# Antibody substitutions against a YciI family protein

The target is a YciI family protein from Pseudonocardia, possibly one domain of it. Its site combines a helical surface with neighbouring loops and the start of a strand. The binder is an antibody Fv.

Target sequence: MEFVLTIVGDDDAYRALDEETGKEMYAGHIAFMDEAKAAGVAIPYSAELAPPSTARTLGADGTVTDGPFAETKEQLGGFYVLEVGTIDEAVEWARKIPLLPSDRIEVRPAK

Starting binder: VH: QVQLQESGPGLVAPSQSLSITCTVSGFSIRKNSMNWVRQPPGKGLEWLGMIFSSGYTSYNSALKSRLSISKDNSKSQVFLKMNSLHTDDTARYYCARFTVTGRDYWGQGTTLTVSS VL: DIVLTQSPASLSASVGETVTITCRASGNIYRLLAWYQQKQGKSPQLLVYSASKLADGVPSRFSGSGSGTQYSLKINSLQPEDFGSYYCQHSRGSLYTFGGGTKLEIK

A model of the two together, with the target as the first chain:
């Protein structure tokens, strides 16, 4: 069963990371993916997204506006698709992902 | 200029509840996360929890069952509630905004004494 | 939960000396570590964030270093105003944790 792990956080905090801290965070994401592979847990897709300012939103009336759908400070920054048996297993894997204090992960099953 | 000011009851009996208000000026709590920290007399700092700009909360796991943080964006106020108080909860309580870019803001703190 | 172990618990030094305070984390905190100074009767003041970046207005005699689980605060050429308490803080995850503190006293 596939679960989508969406990382929601403050993009300004992410962009303010110094090079060394950014490198450590990236290595932590790589280690997470390597650990999943070693355990036989597939990650079919993942992405880090460009800044929320690069988004465009298509409204129900067909209008296109610049910027993300949500008006909160915390925005979608990236995601993983994880293949495990249960939502509880997916949450336990999500705990291994390095997060900034402004980050949260939403875990949701794919249909 | 940024100001954070805590206000609370000062003295509370054991088993009662605490309510402390942080009044913020100089920045928007709609757009910034806010934190609560306490310090017992002569002891170190203990983080209690935070409220995100979105209204989601995160709590110190040891205290989670007794804590509630909320806010009123229109009044620029952040609220800390703590239930089932006992004497170990005697401390100075701070509200704070922690840095993303190199500057923190802290209130002066307000003292709570839990005593019968 | 990640525990911070700060050492030493107390330290005596003279003006002009160089001191180092250490903070060890029970797990990787990815340089998401800050250092605070607290003077008697005052609120904590940020010194260092992201392990090594100085906060606004902090003198260059303060420096932070480290990665993984081991971090240090170094104060070169102590000044009279540097005496007080020092705390490390990690910010990995949607939470914060403080170390136990180090009291720096004048000899």
């Amino acid at each position: 069963m596939e679960f989508v792990l969406t990382i929601v956080g403050d993009d300004d905090a992410y962009r303010a990371l110094d090079e060394e801290t950014g490198k450590e965070m990236y290595a932590g994401h790589i280690a997470f993916m390597d650990e999943a592979k070693a355990a036989g847990v597939a990650i079919p897709y993942s992405a880090e997204l460009a800044p929320p300012s690069t988004a465009r939103t298509l409204g129900a009336d067909g209008t296109v506006t610049d910027g993300p759908f949500a008006e909160t400070k915390e925005q979608l920054g990236g995601f993983y698709v994880l293949e495990v048996g249960t939502i509880d297993e997916a949450v336990e894997w999500a705990r291994k992902i390095p997060l900034l204090p402004s980050d949260r992960i939403e875990v949701r099953p794919a249909k | 200029q940024v100001q954070l000011q805590e206000s609370g009851p000062g003295l509370v009996a054991p088993s009662q509840s605490l309510s402390i208000t942080c009044t913020v000026s100089g920045f928007s709590i709609r757009k910034n996360s806010m934190n609560w920290v306490r310090q017992p007399p002569g002891k170190g700092l203990e983080w209690l929890g935070m409220i995100f700009s979105s209204g989601y909360t995160s709590y110190n796991s040891a205290l989670k069952s007794r804590l509630s943080i909320s806010k009123d964006n229109s009044k620029s106020q952040v609220f800390l509630k703590m239930n089932s108080l006992h004497t170990d909860d005697t401390a100075r309580y701070y509200c704070a905004r922690f840095t993303v870019t190199g500057r923190d803001y802290w209130g002066q703190g307000t003292t709570l004494t839990v005593s019968s | 939960d990640i525990v911070l172990t700060q050492s030493p618990a107390s330290l005596s030094a003279s003006v002009g000396e160089t001191v180092t305070i250490t903070c060890r984390a029970s797990g990787n905190i990815y340089r998401l570590l800050a250092w605070y100074q607290q003077k008697q009767g005052k609120s904590p003041q940020l010194l260092v964030y992201s392990a090594s970046k100085l906060a606004d207005g902090v003198p260059s005699r303060f420096s932070g270093s480290g990665s993984g689980t081991q971090y240090s605060l170094k104060i070169n050429s102590l000044q009279p105003e540097d005496f007080g308490s020092y705390y490390c803080q990690h910010s990995r995850g949607s939470l914060y944790t403080f170390g136990g503190g180090t009291k720096l006293e004048i000899k």

Every structure and binding outcome here is a computational prediction, and none is an assay measurement. Numbering runs sequentially along each chain. Binder residues are marked VH or VL, and unmarked residues are the target's. Each design modifies, and is compared with, the incumbent, meaning the best design so far.

1. What is the predicted binding consequence of VH phenylalanine 52 to glutamine? Improvement. In CDR-H2, the phenylalanine rests against Glu74, Ser102 and Arg104. Glutamine still touches Ser102 and makes hydrogen bonds to Arg104 and the backbone of Pro101 and Ser102, while VH Ser54 gains one to Arg104. This polar patch seems better served by an amide than by a ring. The design becomes the incumbent.

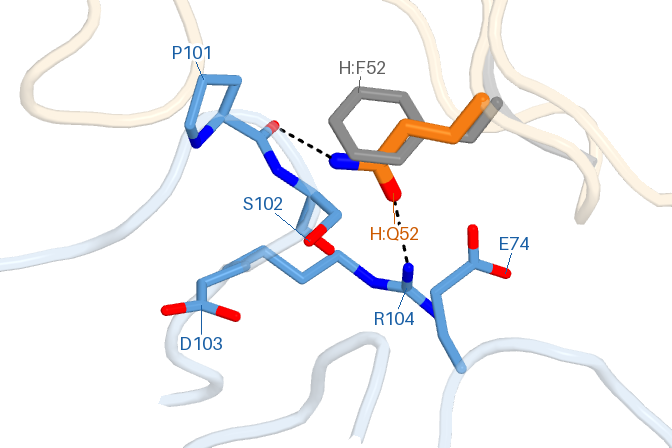
VH phenylalanine 52 to glutamine beside Glu74 and Pro101 to Arg104, with the old side chain gray, the new one orange and target residues blue. The close-ups each come from a single predicted structure, whose polar contacts are dashed; the text counts only contacts that most of the models share.

2. Which is predicted to bind more tightly, the incumbent or a design with VH serine 54 to histidine? The incumbent, by far. This CDR-H2 serine hydrogen-bonds to Glu74 and Arg104, and its backbone also bonds to Glu74. With histidine, no reliable complex is predicted. A ring may be too bulky for a spot where a small hydroxyl serves two charged partners.

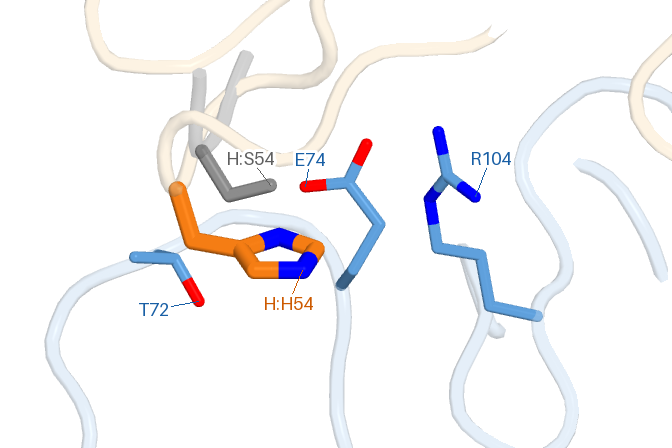
VH serine 54 to histidine near Thr72, Glu74 and Arg104.

3. If I introduce VH isoleucine 29 to leucine, glutamine 52 to proline and serine 54 to threonine, does predicted binding go down? Yes, it drops. VH position 29, in CDR-H1, stays off the interface. Proline cannot supply the glutamine's hydrogen bonds and only grazes the target. Threonine keeps the backbone bond to Glu74 but loses the side-chain bonds to Glu74 and Arg104. The thinner network probably outweighs new bonds from VH Ser53 and VH Tyr56.

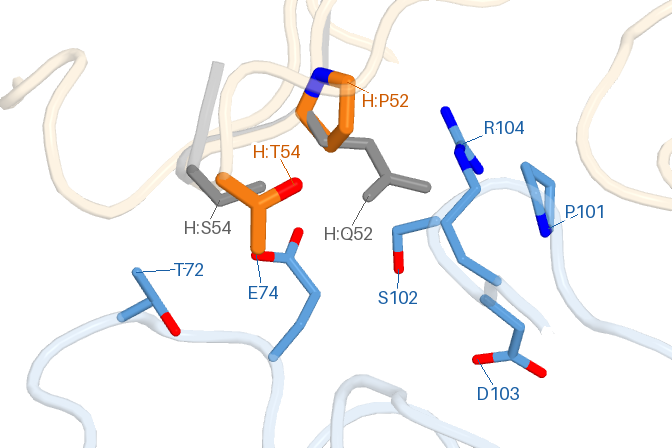
VH glutamine 52 to proline and serine 54 to threonine near Glu74, Ser102 and Arg104.

4. What do VH serine 53 to glycine, VL serine 52 to threonine and VL glycine 93 to valine do to predicted binding? They impair it severely, leaving no dependable pose. In the incumbent, VH Ser53 hydrogen-bonds to Glu74, VL Ser52 merely brushes Glu20, and VL Gly93 in CDR-L3 pairs backbone to backbone with Leu99. Losing a hydroxyl or crowding that pairing could each hurt, but this design cannot separate them.

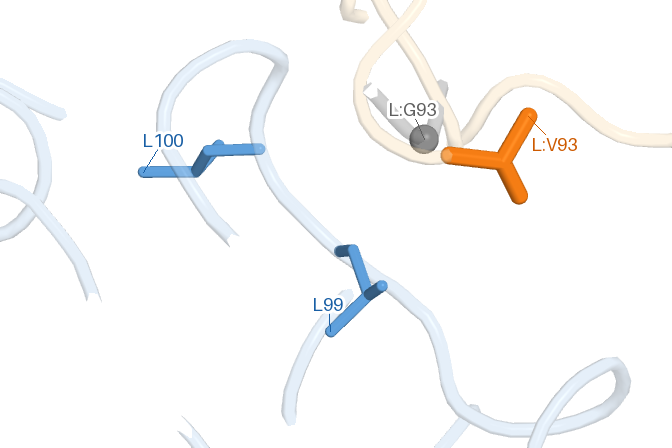
VL glycine 93 to valine beside Leu99 and Leu100.

5. What effect on binding is expected from VH arginine 30 to threonine? None. The CDR-H1 arginine has no lasting contact with the target, and threonine only just reaches Lys73. Neither side chain appears to do much at the interface, and the incumbent stays.

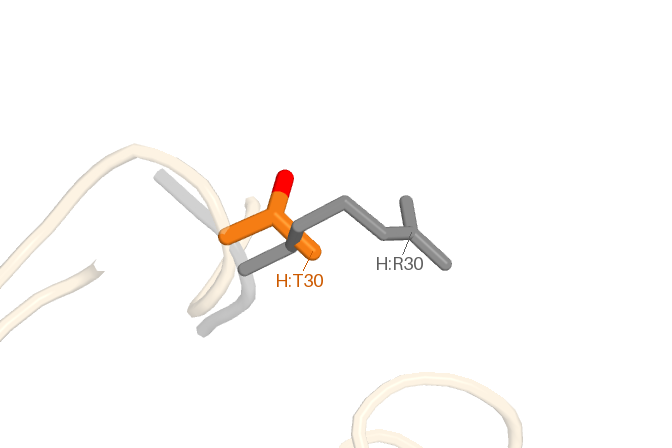
VH arginine 30 to threonine, with no target residue close enough to draw.

6. Does the incumbent or a design with VL glycine 93 to isoleucine bind more tightly in the prediction? The incumbent does. Isoleucine leans on Leu99, but the backbone hydrogen bond to that residue disappears. VH Gln52 also loses its bond to Pro101, though VH Ser53 gains one to Lys73. Glycine probably lets the two backbones meet in a way that a branched side chain hinders.

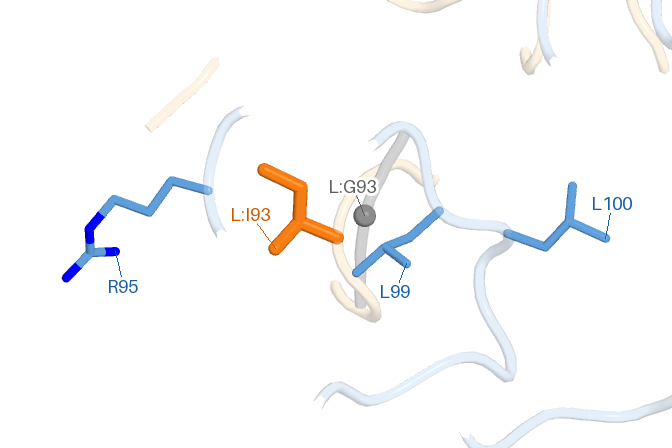
VL glycine 93 to isoleucine near Arg95, Leu99 and Leu100.

7. Suppose I make VH serine 53 to arginine, VH tyrosine 56 to leucine and VL tyrosine 96 to asparagine: does modelled binding fall? Yes, steeply, and the binder cannot be placed with confidence. The serine's hydroxyl at Glu74 goes, along with the rings lying against Arg104 and Pro101, respectively. Three contacts change at once, so no single substitution can be blamed.

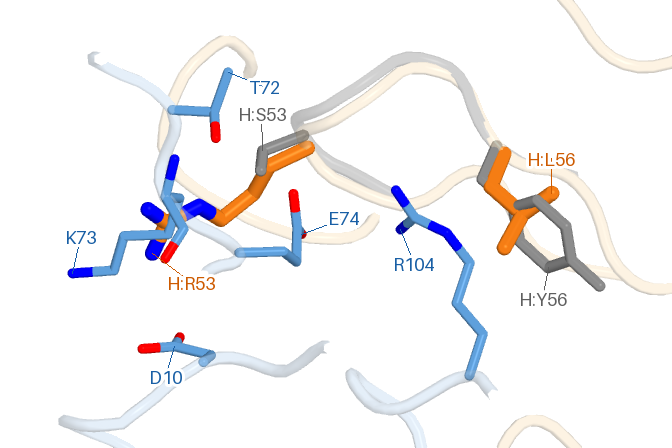
VH serine 53 to arginine and tyrosine 56 to leucine, overlaid on the incumbent's pose near Glu74 and Arg104.

8. How do VH serine 53 to tyrosine, VH tyrosine 56 to glutamate and VL arginine 92 to glycine affect computed binding? They weaken it. The glutamate forms a salt bridge with Arg104, and CDR-L3 gains backbone bonds to Leu100 and Pro101. However, VH Tyr53 lies along Thr72 to Glu74 without the serine's hydrogen bonds, and glycine gives up the arginine's bonds to the Arg95 and Lys96 backbone. VH Gln52 and VH Ser54 each lose a bond too. The gains apparently fail to cover these losses.

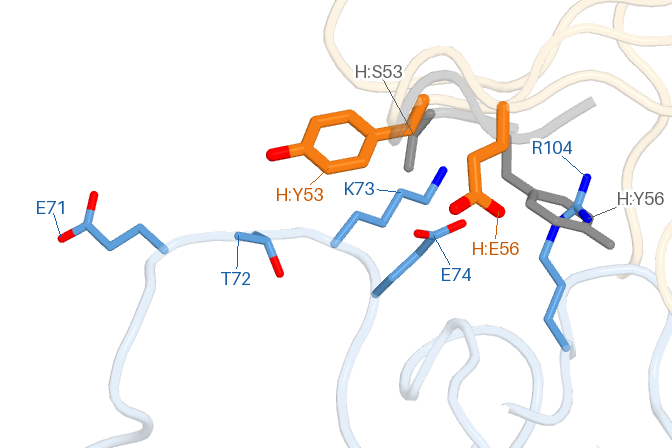
VH serine 53 to tyrosine and tyrosine 56 to glutamate near Thr72, Lys73, Glu74 and Arg104.

9. What verdict describes the predicted change in binding with VL serine 50 to isoleucine? None. The CDR-L2 serine scarcely reaches Asp18 and Thr21, whereas isoleucine settles against Leu17 and Asp18. Meanwhile VL Tyr30 loses touch with Glu24. The larger nonpolar side chain fits but brings no clear net gain, so the incumbent is kept.

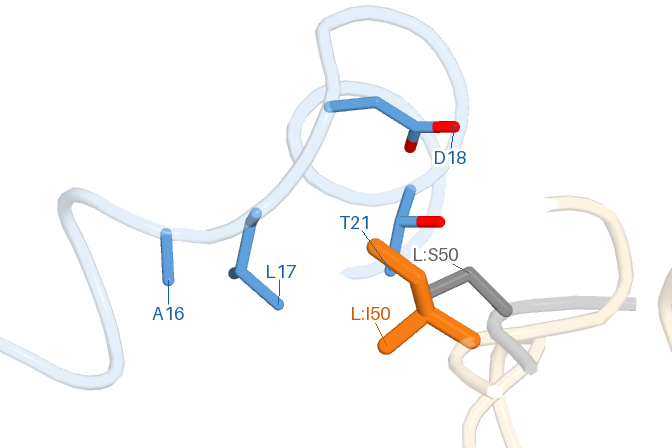
VL serine 50 to isoleucine near Ala16, Leu17, Asp18 and Thr21.

10. Which should bind more tightly, the incumbent or a design with VH threonine 57 to isoleucine, VL leucine 32 to phenylalanine and VL serine 94 to asparagine? The prediction favors the incumbent. VH position 57 makes no steady contact either way. In CDR-L1, phenylalanine extends the leucine's contact with Leu100 to Leu17, Thr21, Met25 and Pro101. Asparagine trades a bond to the Asp103 backbone for a backbone pairing with Pro101. VH Gln52 loses its bond to Pro101 and VH Ser53 one to Glu74, so the extra packing may come at the expense of CDR-H2.

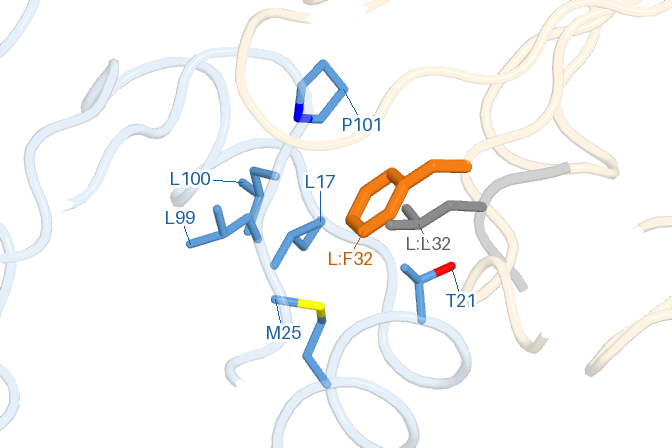
VL leucine 32 to phenylalanine among Leu17, Thr21, Met25, Leu100 and Pro101.

11. If I change VL tyrosine 30 to asparagine, does predicted binding go down? Yes, sharply, and no trustworthy pose remains. This CDR-L1 ring lies across Glu24, Met25 and Gly28 in a helix and reaches Pro98 in the adjacent loop. Since glycine leaves room on a helix surface, a broad ring plausibly fills a space that a short polar amide cannot.

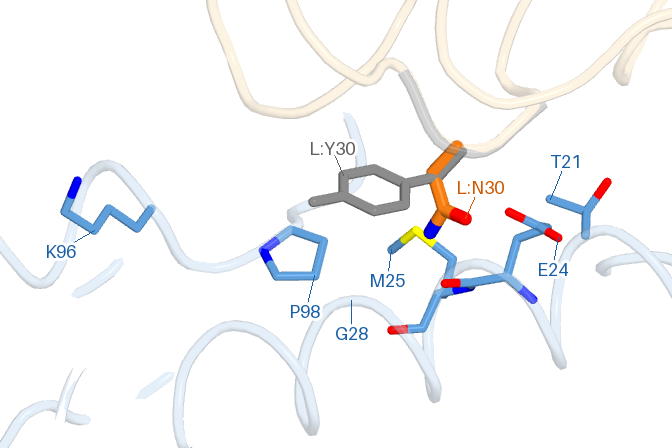
VL tyrosine 30 to asparagine, overlaid on the incumbent's pose near Glu24, Met25, Gly28 and Pro98.

12. What is the expected effect on binding of VH tyrosine 56 to aspartate, VL tyrosine 30 to serine and VL lysine 53 to asparagine? They impair it, and the binder sits differently. The aspartate loses the tyrosine's contact with Arg104 despite its complementary charge, and the asparagine loses the lysine's contact with Asp18. VL Ser30 touches Ala27 and Ile30 instead of the patch around Gly28. Removing both rings may loosen the original arrangement.

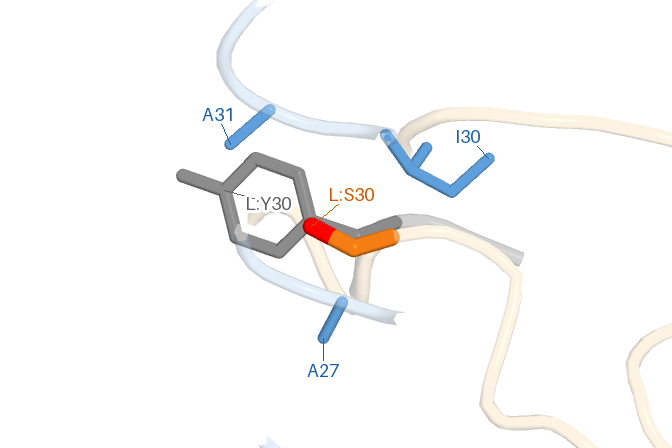
VL tyrosine 30 to serine near Ala27, Ile30 and Ala31, with the old binder overlaid on the new pose.

13. What does VL leucine 95 to proline mean for modelled binding? Decline. Neither residue holds a contact with the target, but neighbouring VL Ser94 loses its hydrogen bond to the Asp103 backbone. Proline restricts backbone geometry and may reshape CDR-L3, though that remains an inference.

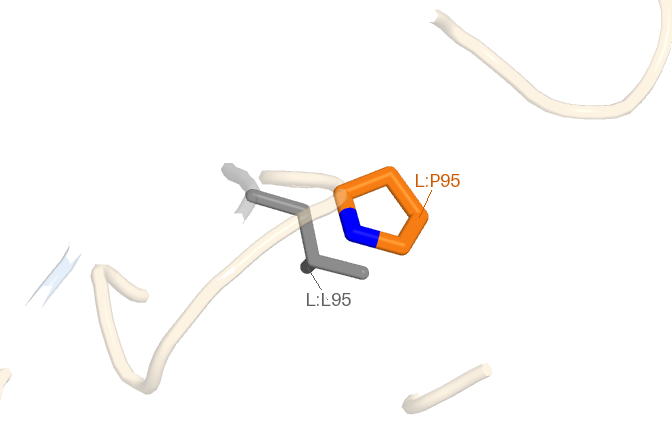
VL leucine 95 to proline, with no target residue within drawing range.

14. Between the incumbent and a design with VH glutamine 52 to lysine, VH serine 54 to threonine and VL leucine 32 to phenylalanine, which is predicted to bind more tightly? The incumbent, by a wide margin. The new design finds no convincing pose. Lysine replaces a versatile hydrogen-bonding amide with a positive charge near Arg104, which could be repulsive. The other two substitutions, at Glu74 and Leu100, have each appeared in weaker designs, so responsibility is uncertain.

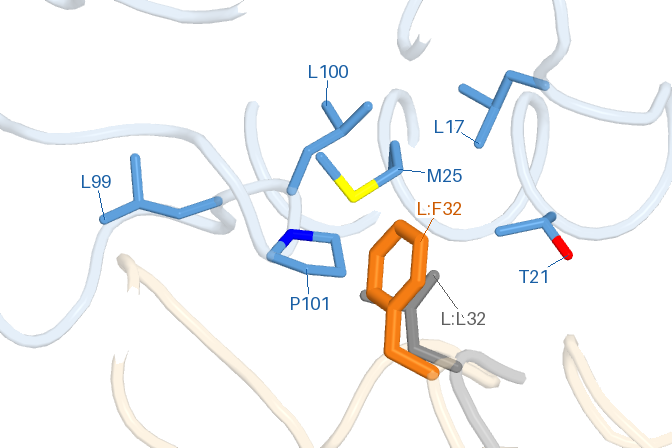
VL leucine 32 to phenylalanine near Leu17, Met25, Leu100 and Pro101.

15. If I combine VH serine 53 to phenylalanine, VL leucine 32 to glycine and VL serine 94 to aspartate, does computed binding drop? Yes, heavily, with no well-defined complex. Phenylalanine has no hydroxyl for Glu74, and glycine has no side chain to cover Leu100. Aspartate puts a negative charge where serine bonds to the backbone of the acidic Asp103. Any of these could contribute.

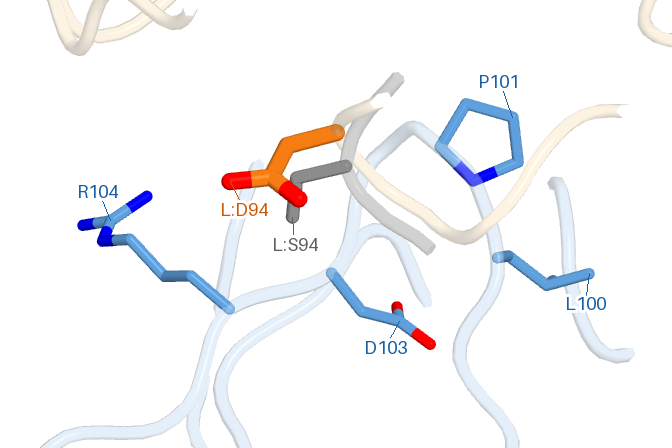
VL serine 94 to aspartate, overlaid on the incumbent's pose near Pro101, Asp103 and Arg104.

16. What do VH serine 53 to arginine, tyrosine 56 to phenylalanine and threonine 101 to asparagine do to predicted binding? They reduce it. Arginine reaches Asp10 for a salt bridge but touches Glu74 without the serine's hydrogen bonds. Phenylalanine preserves the contact with Arg104, and asparagine loses a faint CDR-H3 contact with Ala16. VH Gln52 and VH Ser54 lose bonds to Ser102 and Glu74, respectively. Once more, a new salt bridge does not seem to make up for a disturbed CDR-H2 network.

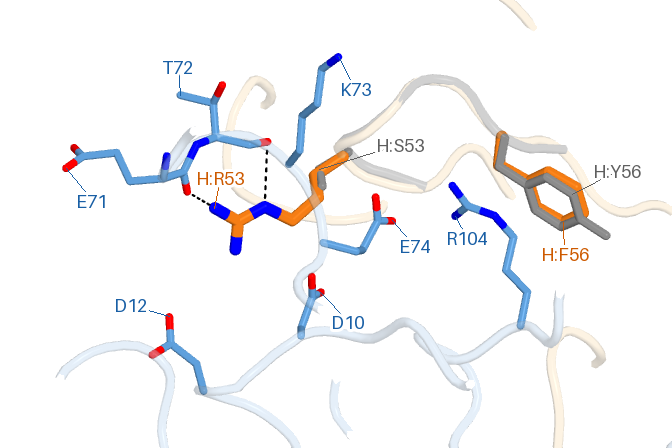
VH serine 53 to arginine and tyrosine 56 to phenylalanine near Asp10, Glu74 and Arg104.

17. Which word sums up the predicted binding consequence of VH arginine 30 to threonine, VH lysine 31 to aspartate and VL serine 50 to isoleucine? Improvement. VL Ile50 again meets Leu17 and Asp18, while VL Lys53 loses its contact with Asp18. VH Thr30 stays clear of the target, and VH Asp31, like the lysine, only skims Lys73. The threonine and isoleucine are each neutral alone, so a more favorable charge near Lys73 may matter, but the contacts do not settle it. All three carry forward in the new incumbent.

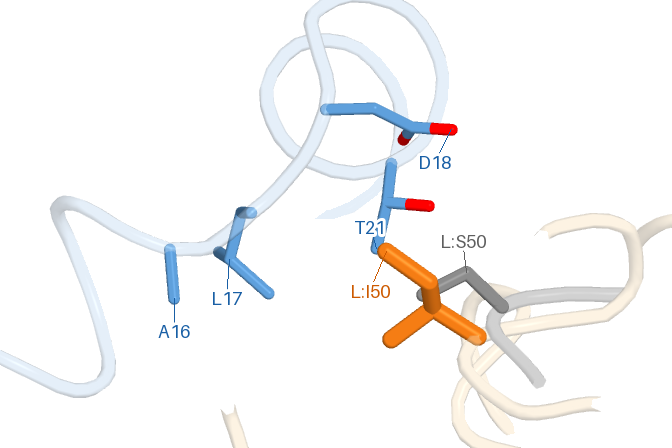
VL serine 50 to isoleucine beside Ala16, Leu17, Asp18 and Thr21.

18. Which is predicted to bind more tightly, the incumbent or a design with VH phenylalanine 98 to glutamate, VL serine 91 to leucine and VL tyrosine 96 to leucine? The new design, which becomes the incumbent. In CDR-H3, glutamate reaches Pro101 where phenylalanine has no stable contact, and VH Val100 shifts from Ala13 to Pro101. In CDR-L3, VL Leu96 keeps the tyrosine's contact with Pro101, while VL Leu91 touches it more lightly than serine does. VH Gln52 gains a bond to the Asp103 backbone, although VL Ser94 loses its own and VH Ser53 loses its side-chain bond to Glu74. A better collective fit around Pro101 is a plausible explanation.

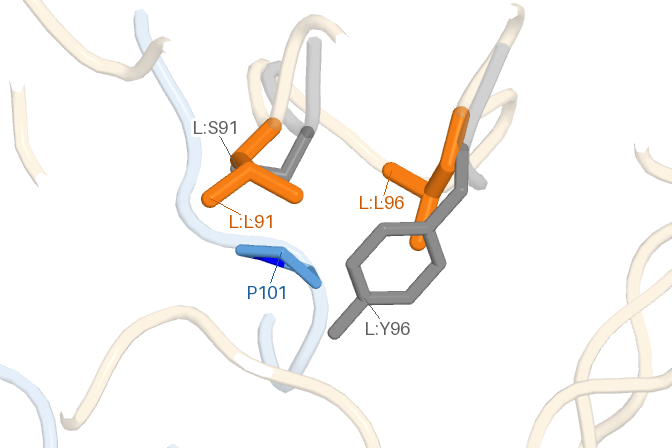
VL serine 91 to leucine and tyrosine 96 to leucine around Pro101.

The best design overall is this last one, with a confidently modelled interface and far better predicted binding than the start. It carries VH Thr30, Asp31, Gln52 and Glu98, together with VL Ile50, Leu91 and Leu96.

Final binder: VH: QVQLQESGPGLVAPSQSLSITCTVSGFSITDNSMNWVRQPPGKGLEWLGMIQSSGYTSYNSALKSRLSISKDNSKSQVFLKMNSLHTDDTARYYCARETVTGRDYWGQGTTLTVSS VL: DIVLTQSPASLSASVGETVTITCRASGNIYRLLAWYQQKQGKSPQLLVYIASKLADGVPSRFSGSGSGTQYSLKINSLQPEDFGSYYCQHLRGSLLTFGGGTKLEIK

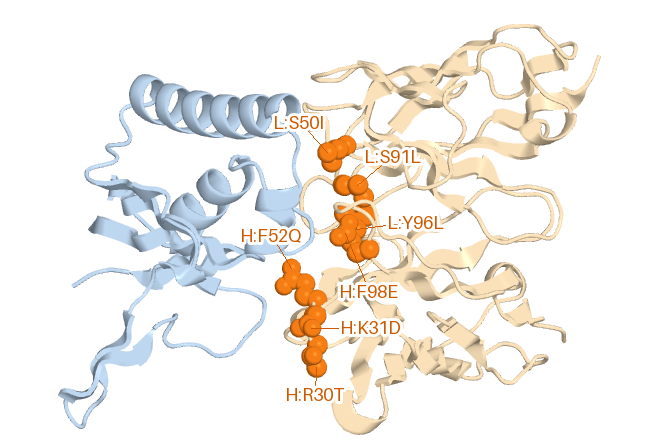
The whole final complex, with the target pale blue, the binder pale orange and side chains that differ from the start as orange spheres.

So what does this target want from a binder? At Glu74 and the stretch from Pro101 to Arg104, the predictions favor compact, neutral hydrogen-bonding side chains: glutamine at VH 52 and serine at VH 54. Serine also looks safest at VH 53, and an aromatic ring at VH 56 against Arg104, although neither position is tested alone.

On the light-chain side, they favor tyrosine at VL 30 over Gly28 and Pro98, and glycine at VL 93 for backbone pairing with Leu99. The best design also keeps VL Leu32 against Met25 and Leu100, and VL Arg31 bonded to Asp18 and Thr21. It surrounds Pro101 with VH Met50, VH Glu98, VH Val100 and VL Leu96, a mostly nonpolar set whose individual contributions are unresolved.

The predictions argue against bulk at VH 54 or VL 93, a small polar residue at VL 30, and proline at VL 95. Added salt bridges or broader packing do not pay off in designs that also lose CDR-H2 hydrogen bonds.